# Substitutions in a minibinder against a Streptomyces family I36 peptidase inhibitor

A tryptophan on a β-strand stood at the centre of the site on the target, a peptidase inhibitor family I36 protein from Streptomyces. Its ring offered a 65-residue minibinder a broad packing surface, and its backbone offered hydrogen bonds. All structures and binding effects described here were predicted by computation, and none was measured.

Target sequence: MNARRKFLSVGAATVAALGATLVTAPDASARSMRGCDFPRVCFYKTQADYDAHRPTAAYKDVTSGFQKLGSRARGSVKAVNTRNDDGAIVTFANKPGTVCVQADSWWHFGSDVVTHIRIVDSPTC

Starting binder: MTLEEALEEFRKFLKKIGYKGEGGMNPLMAKFREYMEEKYPEFRKLSPKQFKELFKELERKADEI

Structure prediction before any mutation:
Amino acid sequence: MNARRKFLSVGAATVAALGATLVTAPDASARSMRGCDFPRVCFYKTQADYDAHRPTAAYKDVTSGFQKLGSRARGSVKAVNTRNDDGAIVTFANKPGTVCVQADSWWHFGSDVVTHIRIVDSPTC
Amino acid sequence: MTLEEALEEFRKFLKKIGYKGEGGMNPLMAKFREYMEEKYPEFRKLSPKQFKELFKELERKADEI
Repeated sequence: MNARRKFLSVGAATVAALGATLVTAPDASARSMRGCDFPRVCFYKTQADYDAHRPTAAYKDVTSGFQKLGSRARGSVKAVNTRNDDGAIVTFANKPGTVCVQADSWWHFGSDVVTHIRIVDSPTC
Repeated sequence: MTLEEALEEFRKFLKKIGYKGEGGMNPLMAKFREYMEEKYPEFRKLSPKQFKELFKELERKADEI
């Protein structure tokens, strides 16, 4: 029958409701991702910190080289990047290669031990 | 579709792929968009920004429940 069409009309209303929710959202801190405010890249040492919306470390400088993560960021389970135009490249102790935490996104590291960060002037690194 | 119905689909999707809570937002969101578009072709009409905002809201809601 037309349940799919009904849902899509509601789906369009869902998108509009999300837009309306965003318009009625309070200040910038209420629109933060997991307690991480623009223009920071935030780290969460544990899942409990992430669930509580409580970053344990934050970085905001675009740099030409990698910065060593401090003890409150190293080995974090998640990172959140609130920037619009900059990606955060991270490295690990236990594997080669890098991960790009793209602009306006997050990454969950699992068992990887994140060790360094470099914020770069490209949203996709 | 209502937000509640989309949340149910999001939970089914995570279970279907055996999501372990690892990896990046963008690859997961891309897979979820494929899942939704297959079941509900009208989702192809959402802009990337609109779908991203929906995804963020669903992730937030899934954590509350």

That tryptophan was target Trp106. In the starting model, binder Met25, Phe55 and Glu59 lay against it, while binder Gly21, Gly23 and Met25 used their backbones to hydrogen-bond along its strand. Binder Lys52 and Lys56 formed salt bridges with target Asp104, as binder Asp63 did with target Arg34.

Each variant was made from, and compared with, the reference, meaning the best design up to that point. Residues belong to the binder unless marked as the target's.

## Leu3→Glu/Glu5→Asp/Gly24→Pro/Gln50→Arg

This variant was predicted to bind far worse than the starting design, and no reliable pose emerged. Leu3 had grazed target Thr14, and Gly24 target Trp106 and Trp107, while the other positions had no steady contact. Gly24 sat between residues that paired with the target's backbone, so a rigid proline may have distorted that pairing.

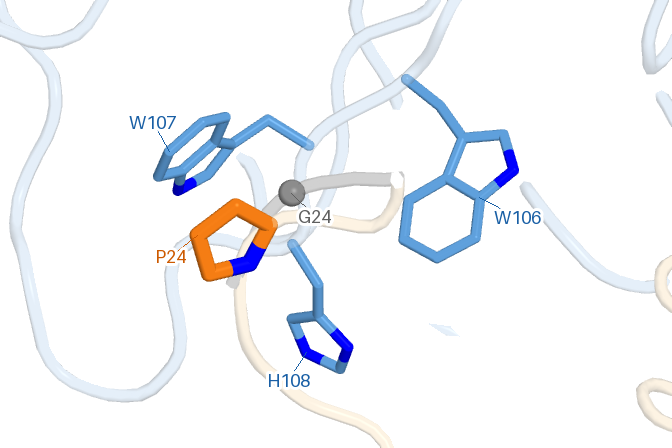
Gly24→Pro is shown near target Trp106, Trp107 and His108, with the old residue gray, the new one orange and target residues blue. Here and below, any dashes link polar atoms that lie close in one sampled model; the text goes by what most predictions agree on, which may be fewer bonds.

## Leu28→Phe/Lys39→Gln

These helix 2 substitutions were predicted to diminish binding greatly. Leu28 had lightly touched target Trp106, and Lys39 had no regular partner. The variant could not be placed with confidence, perhaps because a phenyl ring was too bulky beside the tryptophan.

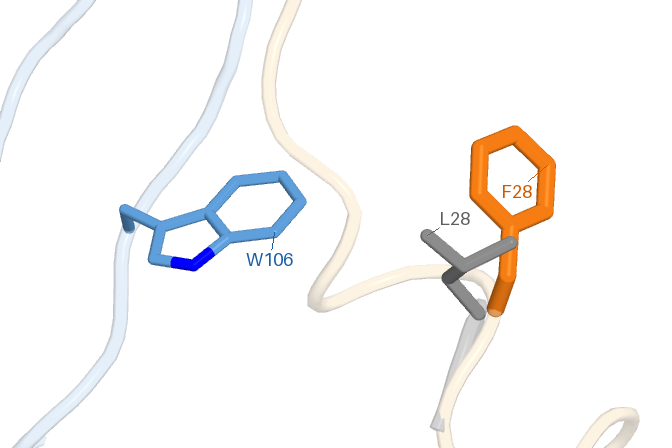
Leu28→Phe is shown beside target Trp106.

## Leu28→Phe/Glu42→Val

Much weaker binding was predicted for this pair too, again without a dependable pose. Glu42, in helix 3, had made no lasting target contact. The recurrence of Phe28 suggested crowding near target Trp106, although that substitution was never tested alone.

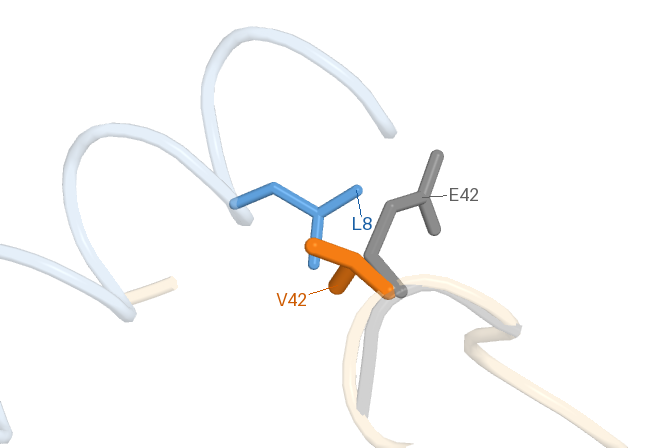
Glu42→Val is shown with target Leu8.

## Leu3→Lys/Glu64→Arg

The variant carrying Lys3 and Arg64 was predicted to bind better and became the reference. Position 3, in helix 1, gave up its faint contact with target Thr14, and position 64, in the C-terminal loop, had no steady partner before or after.

The pose shifted, however. Leu28 and Ile65 now rested on target Trp106, and Glu59 took over from Asp63 in the salt bridge to target Arg34. Since neither new side chain engaged the target, the benefit was presumably indirect.

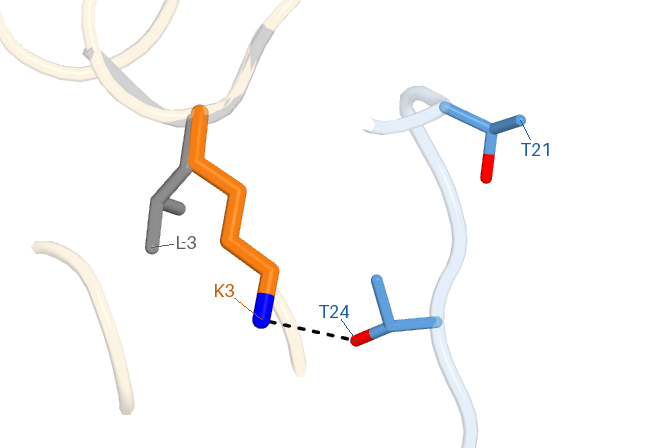
Leu3→Lys is shown with target Thr21 and Thr24.

## Glu22→Tyr/Asp63→Lys

Together, these loop substitutions were predicted to be strongly deleterious. Glu22 had lain against target Gly110, whereas Asp63 had no stable contact in this reference. The variant lacked a credible pose, possibly because tyrosine disturbed the loop that ran along the target's strand.

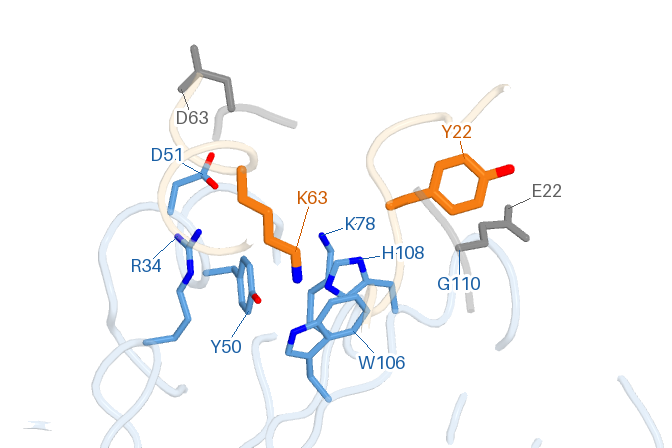
Glu22→Tyr/Asp63→Lys is shown with target residues including Arg34, Trp106, His108 and Gly110.

## Lys3→Glu/Met25→Phe

This combination was predicted to bind far more weakly, and its placement was uncertain. Met25, in helix 2, had nestled against target Ser105 and Trp106 and shared a backbone hydrogen bond with the latter. A stiff ring may not have fitted where flexible methionine did, though reversing the charge of the noncontacting Lys3 could also have mattered.

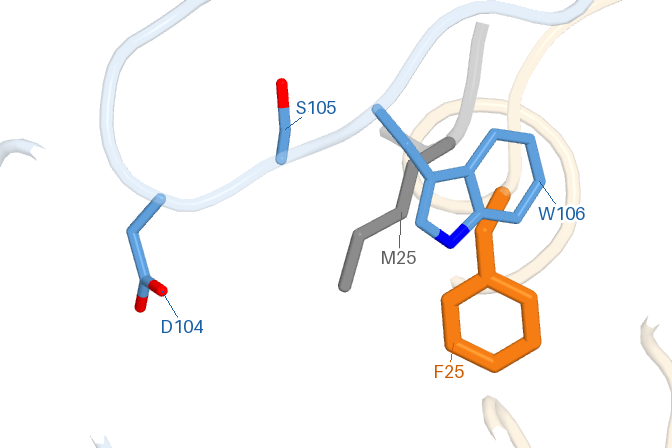
Met25→Phe is shown with target Asp104, Ser105 and Trp106.

## Thr2→Ser/Asp63→Lys

The prediction for this pair was much worse binding. Position 2 stayed out of the interface, while Lys63 gained a salt bridge to target Asp104 in a shifted pose. Pro27 met target Trp107, but Leu28 left target Trp106, Gln50 left target Val23, and Lys52 lost its hydrogen bond to the backbone of target Asp104. The new charge pair apparently did not repay those losses.

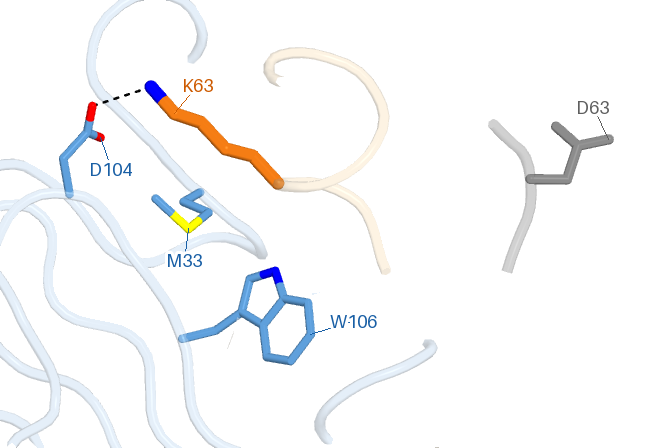
Asp63→Lys is shown with target Met33, Asp104 and Trp106.

## Glu22→Pro/Ile65→Gln

These substitutions were predicted to diminish binding sharply, and the model gave no trustworthy pose. Glu22 had contacted target Gly110, and the terminal Ile65 had covered part of target Trp106. Proline restricts a loop's backbone and glutamine is a more polar partner for an aromatic ring, so either could have been responsible.

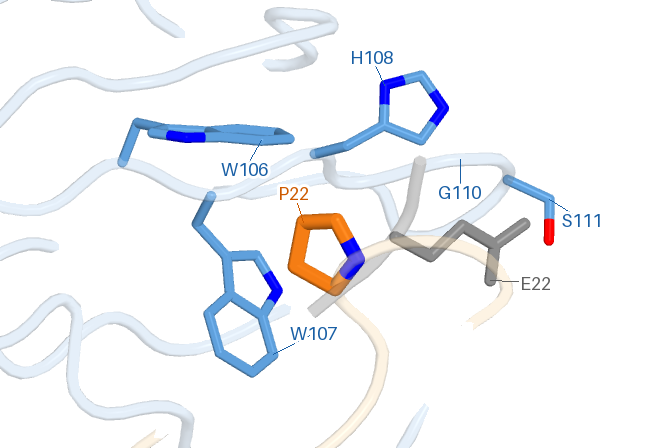
Glu22→Pro is shown with target residues including His108, Gly110 and Ser111.

## Thr2→Trp/Asn26→Gly/Phe43→Arg

This variant was predicted to bind much worse and could not be positioned reliably. Of the replaced residues, only Asn26 had held a steady contact, a hydrogen bond to target Gln102. Glycine removed that side chain and may have loosened helix 2, while arginine at position 43 may have disturbed the binder's own packing.

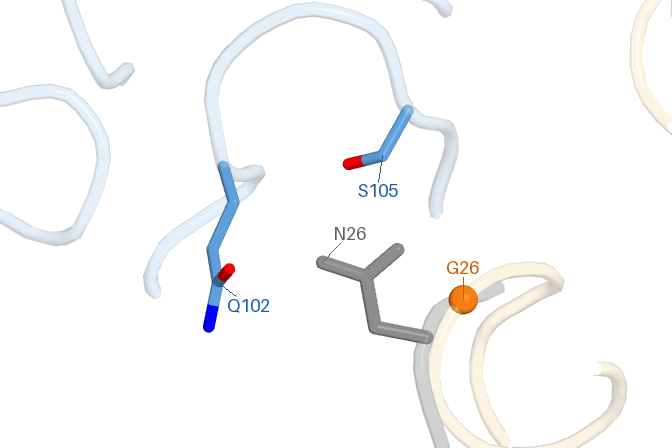
Asn26→Gly is shown with target Gln102 and Ser105.

## Lys52→Ile/Phe55→Ser/Glu59→Gln/Ile65→Lys

A strongly deleterious effect was predicted for this set, with no convincing pose. In helix 4, Lys52 had formed a salt bridge with target Asp104, and Glu59 had paired with target Arg34 and hydrogen-bonded to target Tyr50. Phe55, Glu59 and Ile65 had all leaned on target Trp106. Complementary charges and nonpolar packing were removed together, so their shares of the loss could not be separated.

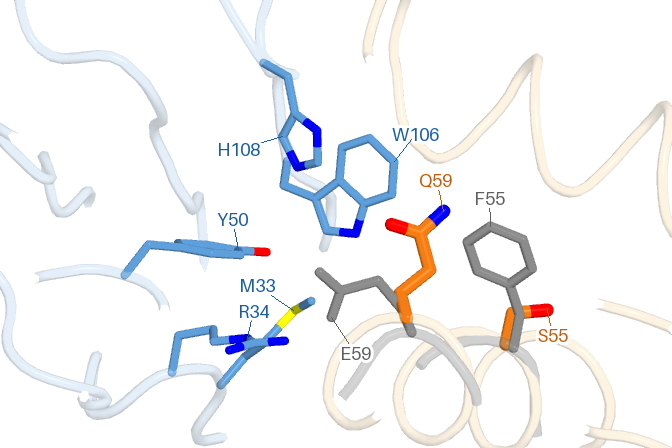
Phe55→Ser/Glu59→Gln is shown with target residues including Arg34, Tyr50 and Trp106.

## Gly21→Asn/Leu28→Arg/Glu59→Asp

Binding was predicted to be far weaker with these substitutions, and the pose was unresolved. Gly21 had skimmed target His108, while Leu28 and Glu59 had flanked target Trp106. Plausible causes included a less flexible loop, a charge in place of leucine's nonpolar surface, and aspartate's shorter reach toward target Arg34 and Tyr50.

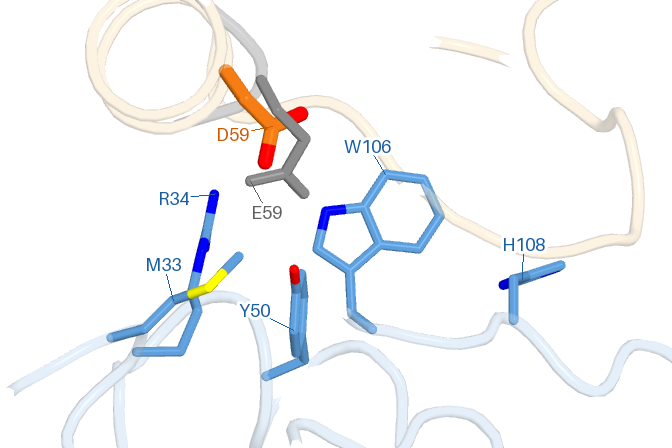
Glu59→Asp is shown with target residues including Arg34, Tyr50 and Trp106.

## Thr2→Ser/Ala30→Lys/Leu54→Ile/Ala62→Glu

This set was predicted to boost binding, and all four substitutions were carried forward. Leu54, in helix 4, had brushed target Leu22, but none of the new residues held a steady contact. As the pose moved, Gln50 left target Val23, Glu53 no longer sat near target Asp104, and Asp63 again paired with target Arg34. Separating the like charges of Glu53 and target Asp104 may have helped, but no single substitution could be credited.

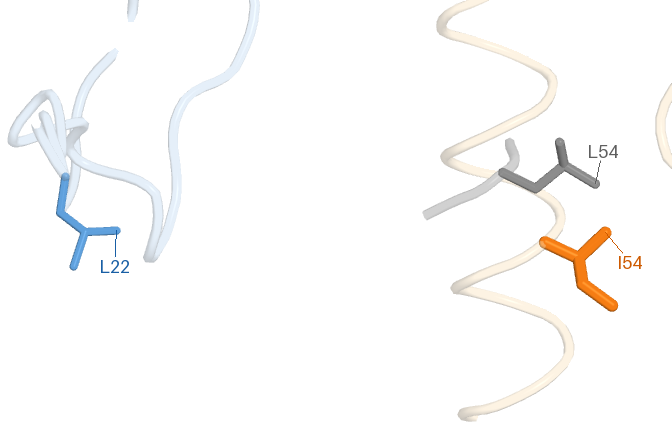
Leu54→Ile is shown with target Leu22.

## Glu34→Lys/Glu38→Lys/Glu59→Leu/Asp63→Lys

These substitutions were predicted to be roughly neutral, so the reference was retained. Positions 34 and 38, in helix 2, stayed off the interface. Leu59 still packed against target Trp106 but lacked glutamate's hydrogen bond to it, and Lys63 kept a backbone hydrogen bond to target Arg34 without the salt bridge. New hydrogen bonds from Gly21 to target His108 and from Lys52 to target Ala103 may have compensated.

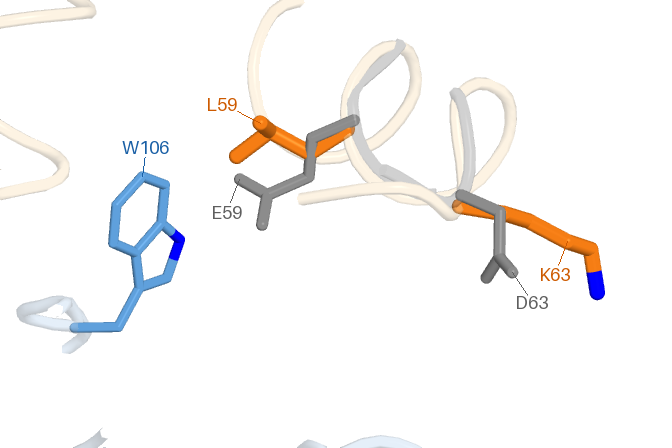
Glu59→Leu/Asp63→Lys is shown with target Trp106.

## Pro27→Glu/Glu59→Gly/Asp63→Lys

This variant was predicted to bind more tightly and became the reference. Position 27, in helix 2, had no steady contact in either form. Gly59 gave up both packing and hydrogen bonding with target Trp106, and Lys63 only grazed target Arg34. In the shifted pose, the Gly21 backbone gained a hydrogen bond to target His108.

Those contacts did not readily explain the improvement. They did suggest that the acidic side chains at 59 and 63 were dispensable in this background.

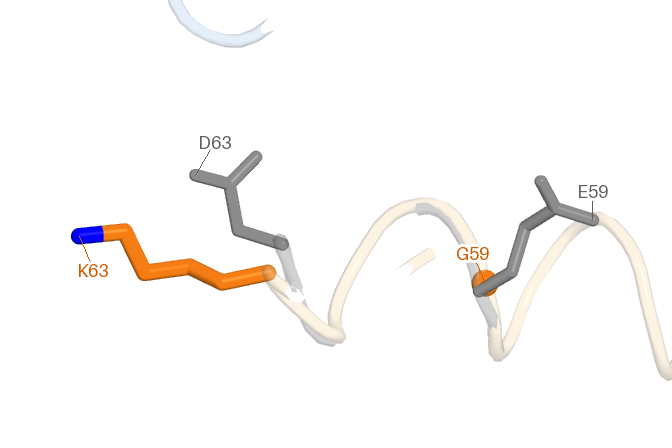
Glu59→Gly/Asp63→Lys is shown, with no target residue near enough to be drawn.

## Ser2→Thr/Ala6→Val/Glu22→Leu

Far worse binding was predicted for this variant, which had no well-defined pose. Ser2 had lacked a stable partner, Ala6 in helix 1 had just reached target Leu22, and Glu22 had rested on target Gly110. A hydrophobic leucine may have suited that loop poorly, although the added bulk of Val6 could also have contributed.

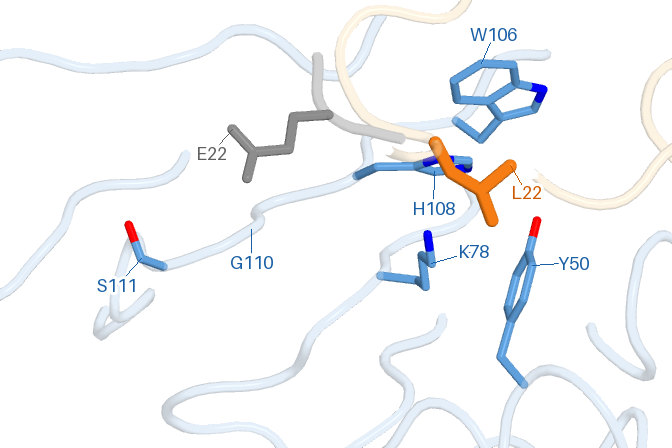
Glu22→Leu is shown with target residues including Lys78, His108 and Gly110.

## Glu4→Asp/Glu22→Gln

This pair was predicted to be highly deleterious and left the pose in doubt. Glu4, in helix 1, had no persistent target contact. Glutamine nearly matches the shape of the glutamate that lay against target Gly110, which hinted that charge mattered at position 22. Aspartate's lower helix propensity at position 4 remained another explanation.

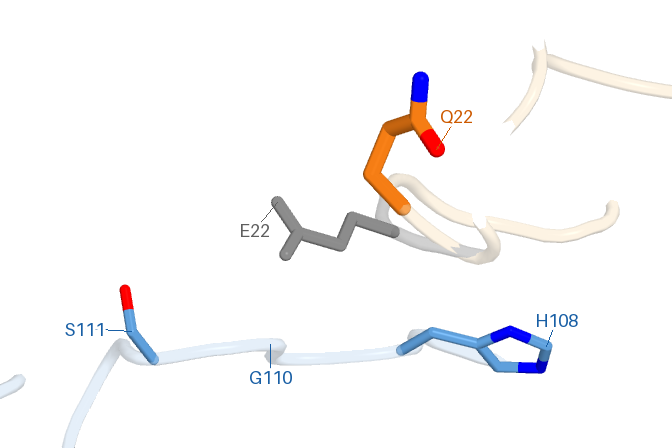
Glu22→Gln is shown with target His108, Gly110 and Ser111.

## Phe43→Leu/Phe55→Leu

Replacing both phenylalanines with leucine was predicted to diminish binding greatly. Position 43, in helix 3, lost a slight contact with target Leu18, and position 55 no longer reached target Trp106. Lys52 gained a hydrogen bond to the backbone of target Ala103 but lost its salt bridge to target Asp104. Leucine was probably too small to stand in for the ring at 55, though the binder's core may also have suffered.

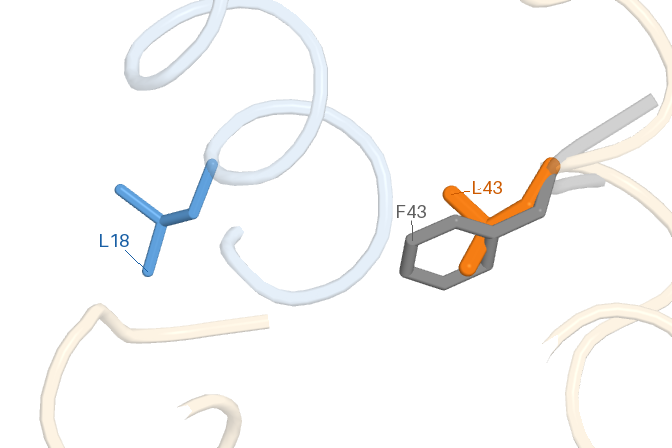
Phe43→Leu is shown with target Leu18.

## Glu22→Phe/Lys56→Phe/Lys63→Leu

With these substitutions, the binder was predicted to bind much more weakly and had no reliable placement. Hydrophobic residues replaced Glu22 at target Gly110, Lys56 at target Asp104, and Lys63 at the fringe of target Arg34. Phenylalanine could not preserve the Lys56 salt bridge, but the loss of Glu22 was an equally plausible cause.

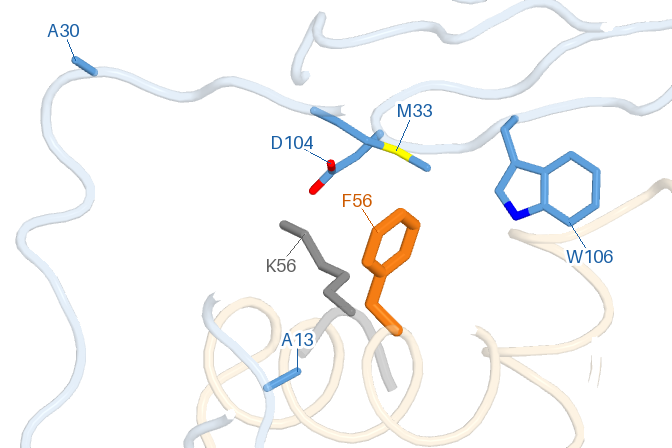
Lys56→Phe is shown with target residues including Met33, Asp104 and Trp106.

## Tyr19→Thr/Gly23→Met/Lys63→Tyr

These loop substitutions were predicted to be strongly deleterious. Thr19 lacked tyrosine's light contacts with target Trp106 and His108. Met23 kept the backbone pairing with target His108, and Tyr63 made a backbone hydrogen bond to target Arg34.

The pose shifted, taking Glu22 from target Gly110 to target Trp107 and a salt bridge with target Lys95. Gly21 lost its hydrogen bond to target His108, and Asn26 stopped packing against target Gln102. The loop's original seating seemed to be worth more than the new contacts.

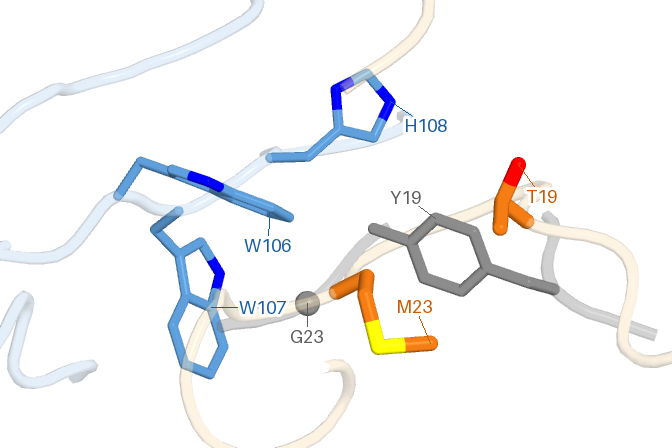
Tyr19→Thr/Gly23→Met is shown with target Trp106, Trp107 and His108.

## The resulting design

The best design was the reference established by Pro27→Glu/Glu59→Gly/Asp63→Lys, which also carried Leu3→Lys/Glu64→Arg and Thr2→Ser/Ala30→Lys/Leu54→Ile/Ala62→Glu. It was predicted to bind far better than the start, and its interface was modelled with confidence.

Final binder: MSKEEALEEFRKFLKKIGYKGEGGMNELMKKFREYMEEKYPEFRKLSPKQFKEIFKELGRKEKRI

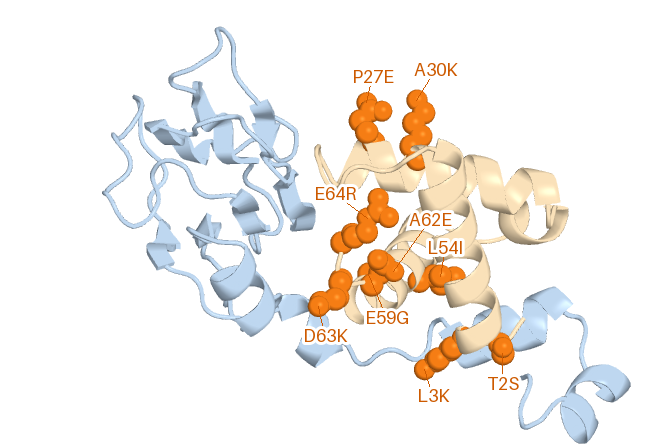
The whole final complex is shown with the target pale blue, the binder pale orange and side chains that differ from the start as orange spheres.

## What this target wants from a binder

The predictions favored nonpolar side chains around target Trp106: flexible Met25, aliphatic Leu28 and Ile65, and aromatic Phe55. They also favored a glycine-rich loop along the target's strand, with backbone hydrogen bonds from Gly21 and Gly23 to target His108 and from the neighboring Met25 to target Trp106.

The favored polar partners were lysines at 52 and 56 for target Asp104, asparagine at 26 for target Gln102 and Ser105, and glutamate at 22 beside target Gly110. In the final model, Met1, Lys3, Glu42, Gln50 and Ile54 added packing across the target's hydrophobic Val15, Leu18, Leu22 and Val23.

The predictions disfavored every variant that replaced Glu22 or a glycine of that loop, put phenylalanine at 25 or 28, shrank Phe55, or removed Lys52 or Lys56, although none of these changes was tested alone. A new salt bridge was no guarantee of improvement, and Lys63 appeared in variants predicted to be worse, neutral and better. The predicted gains came from substitutions mostly at or beyond the rim of the interface, which adjusted the pose while preserving the strand pairing and the nonpolar residues around the tryptophan.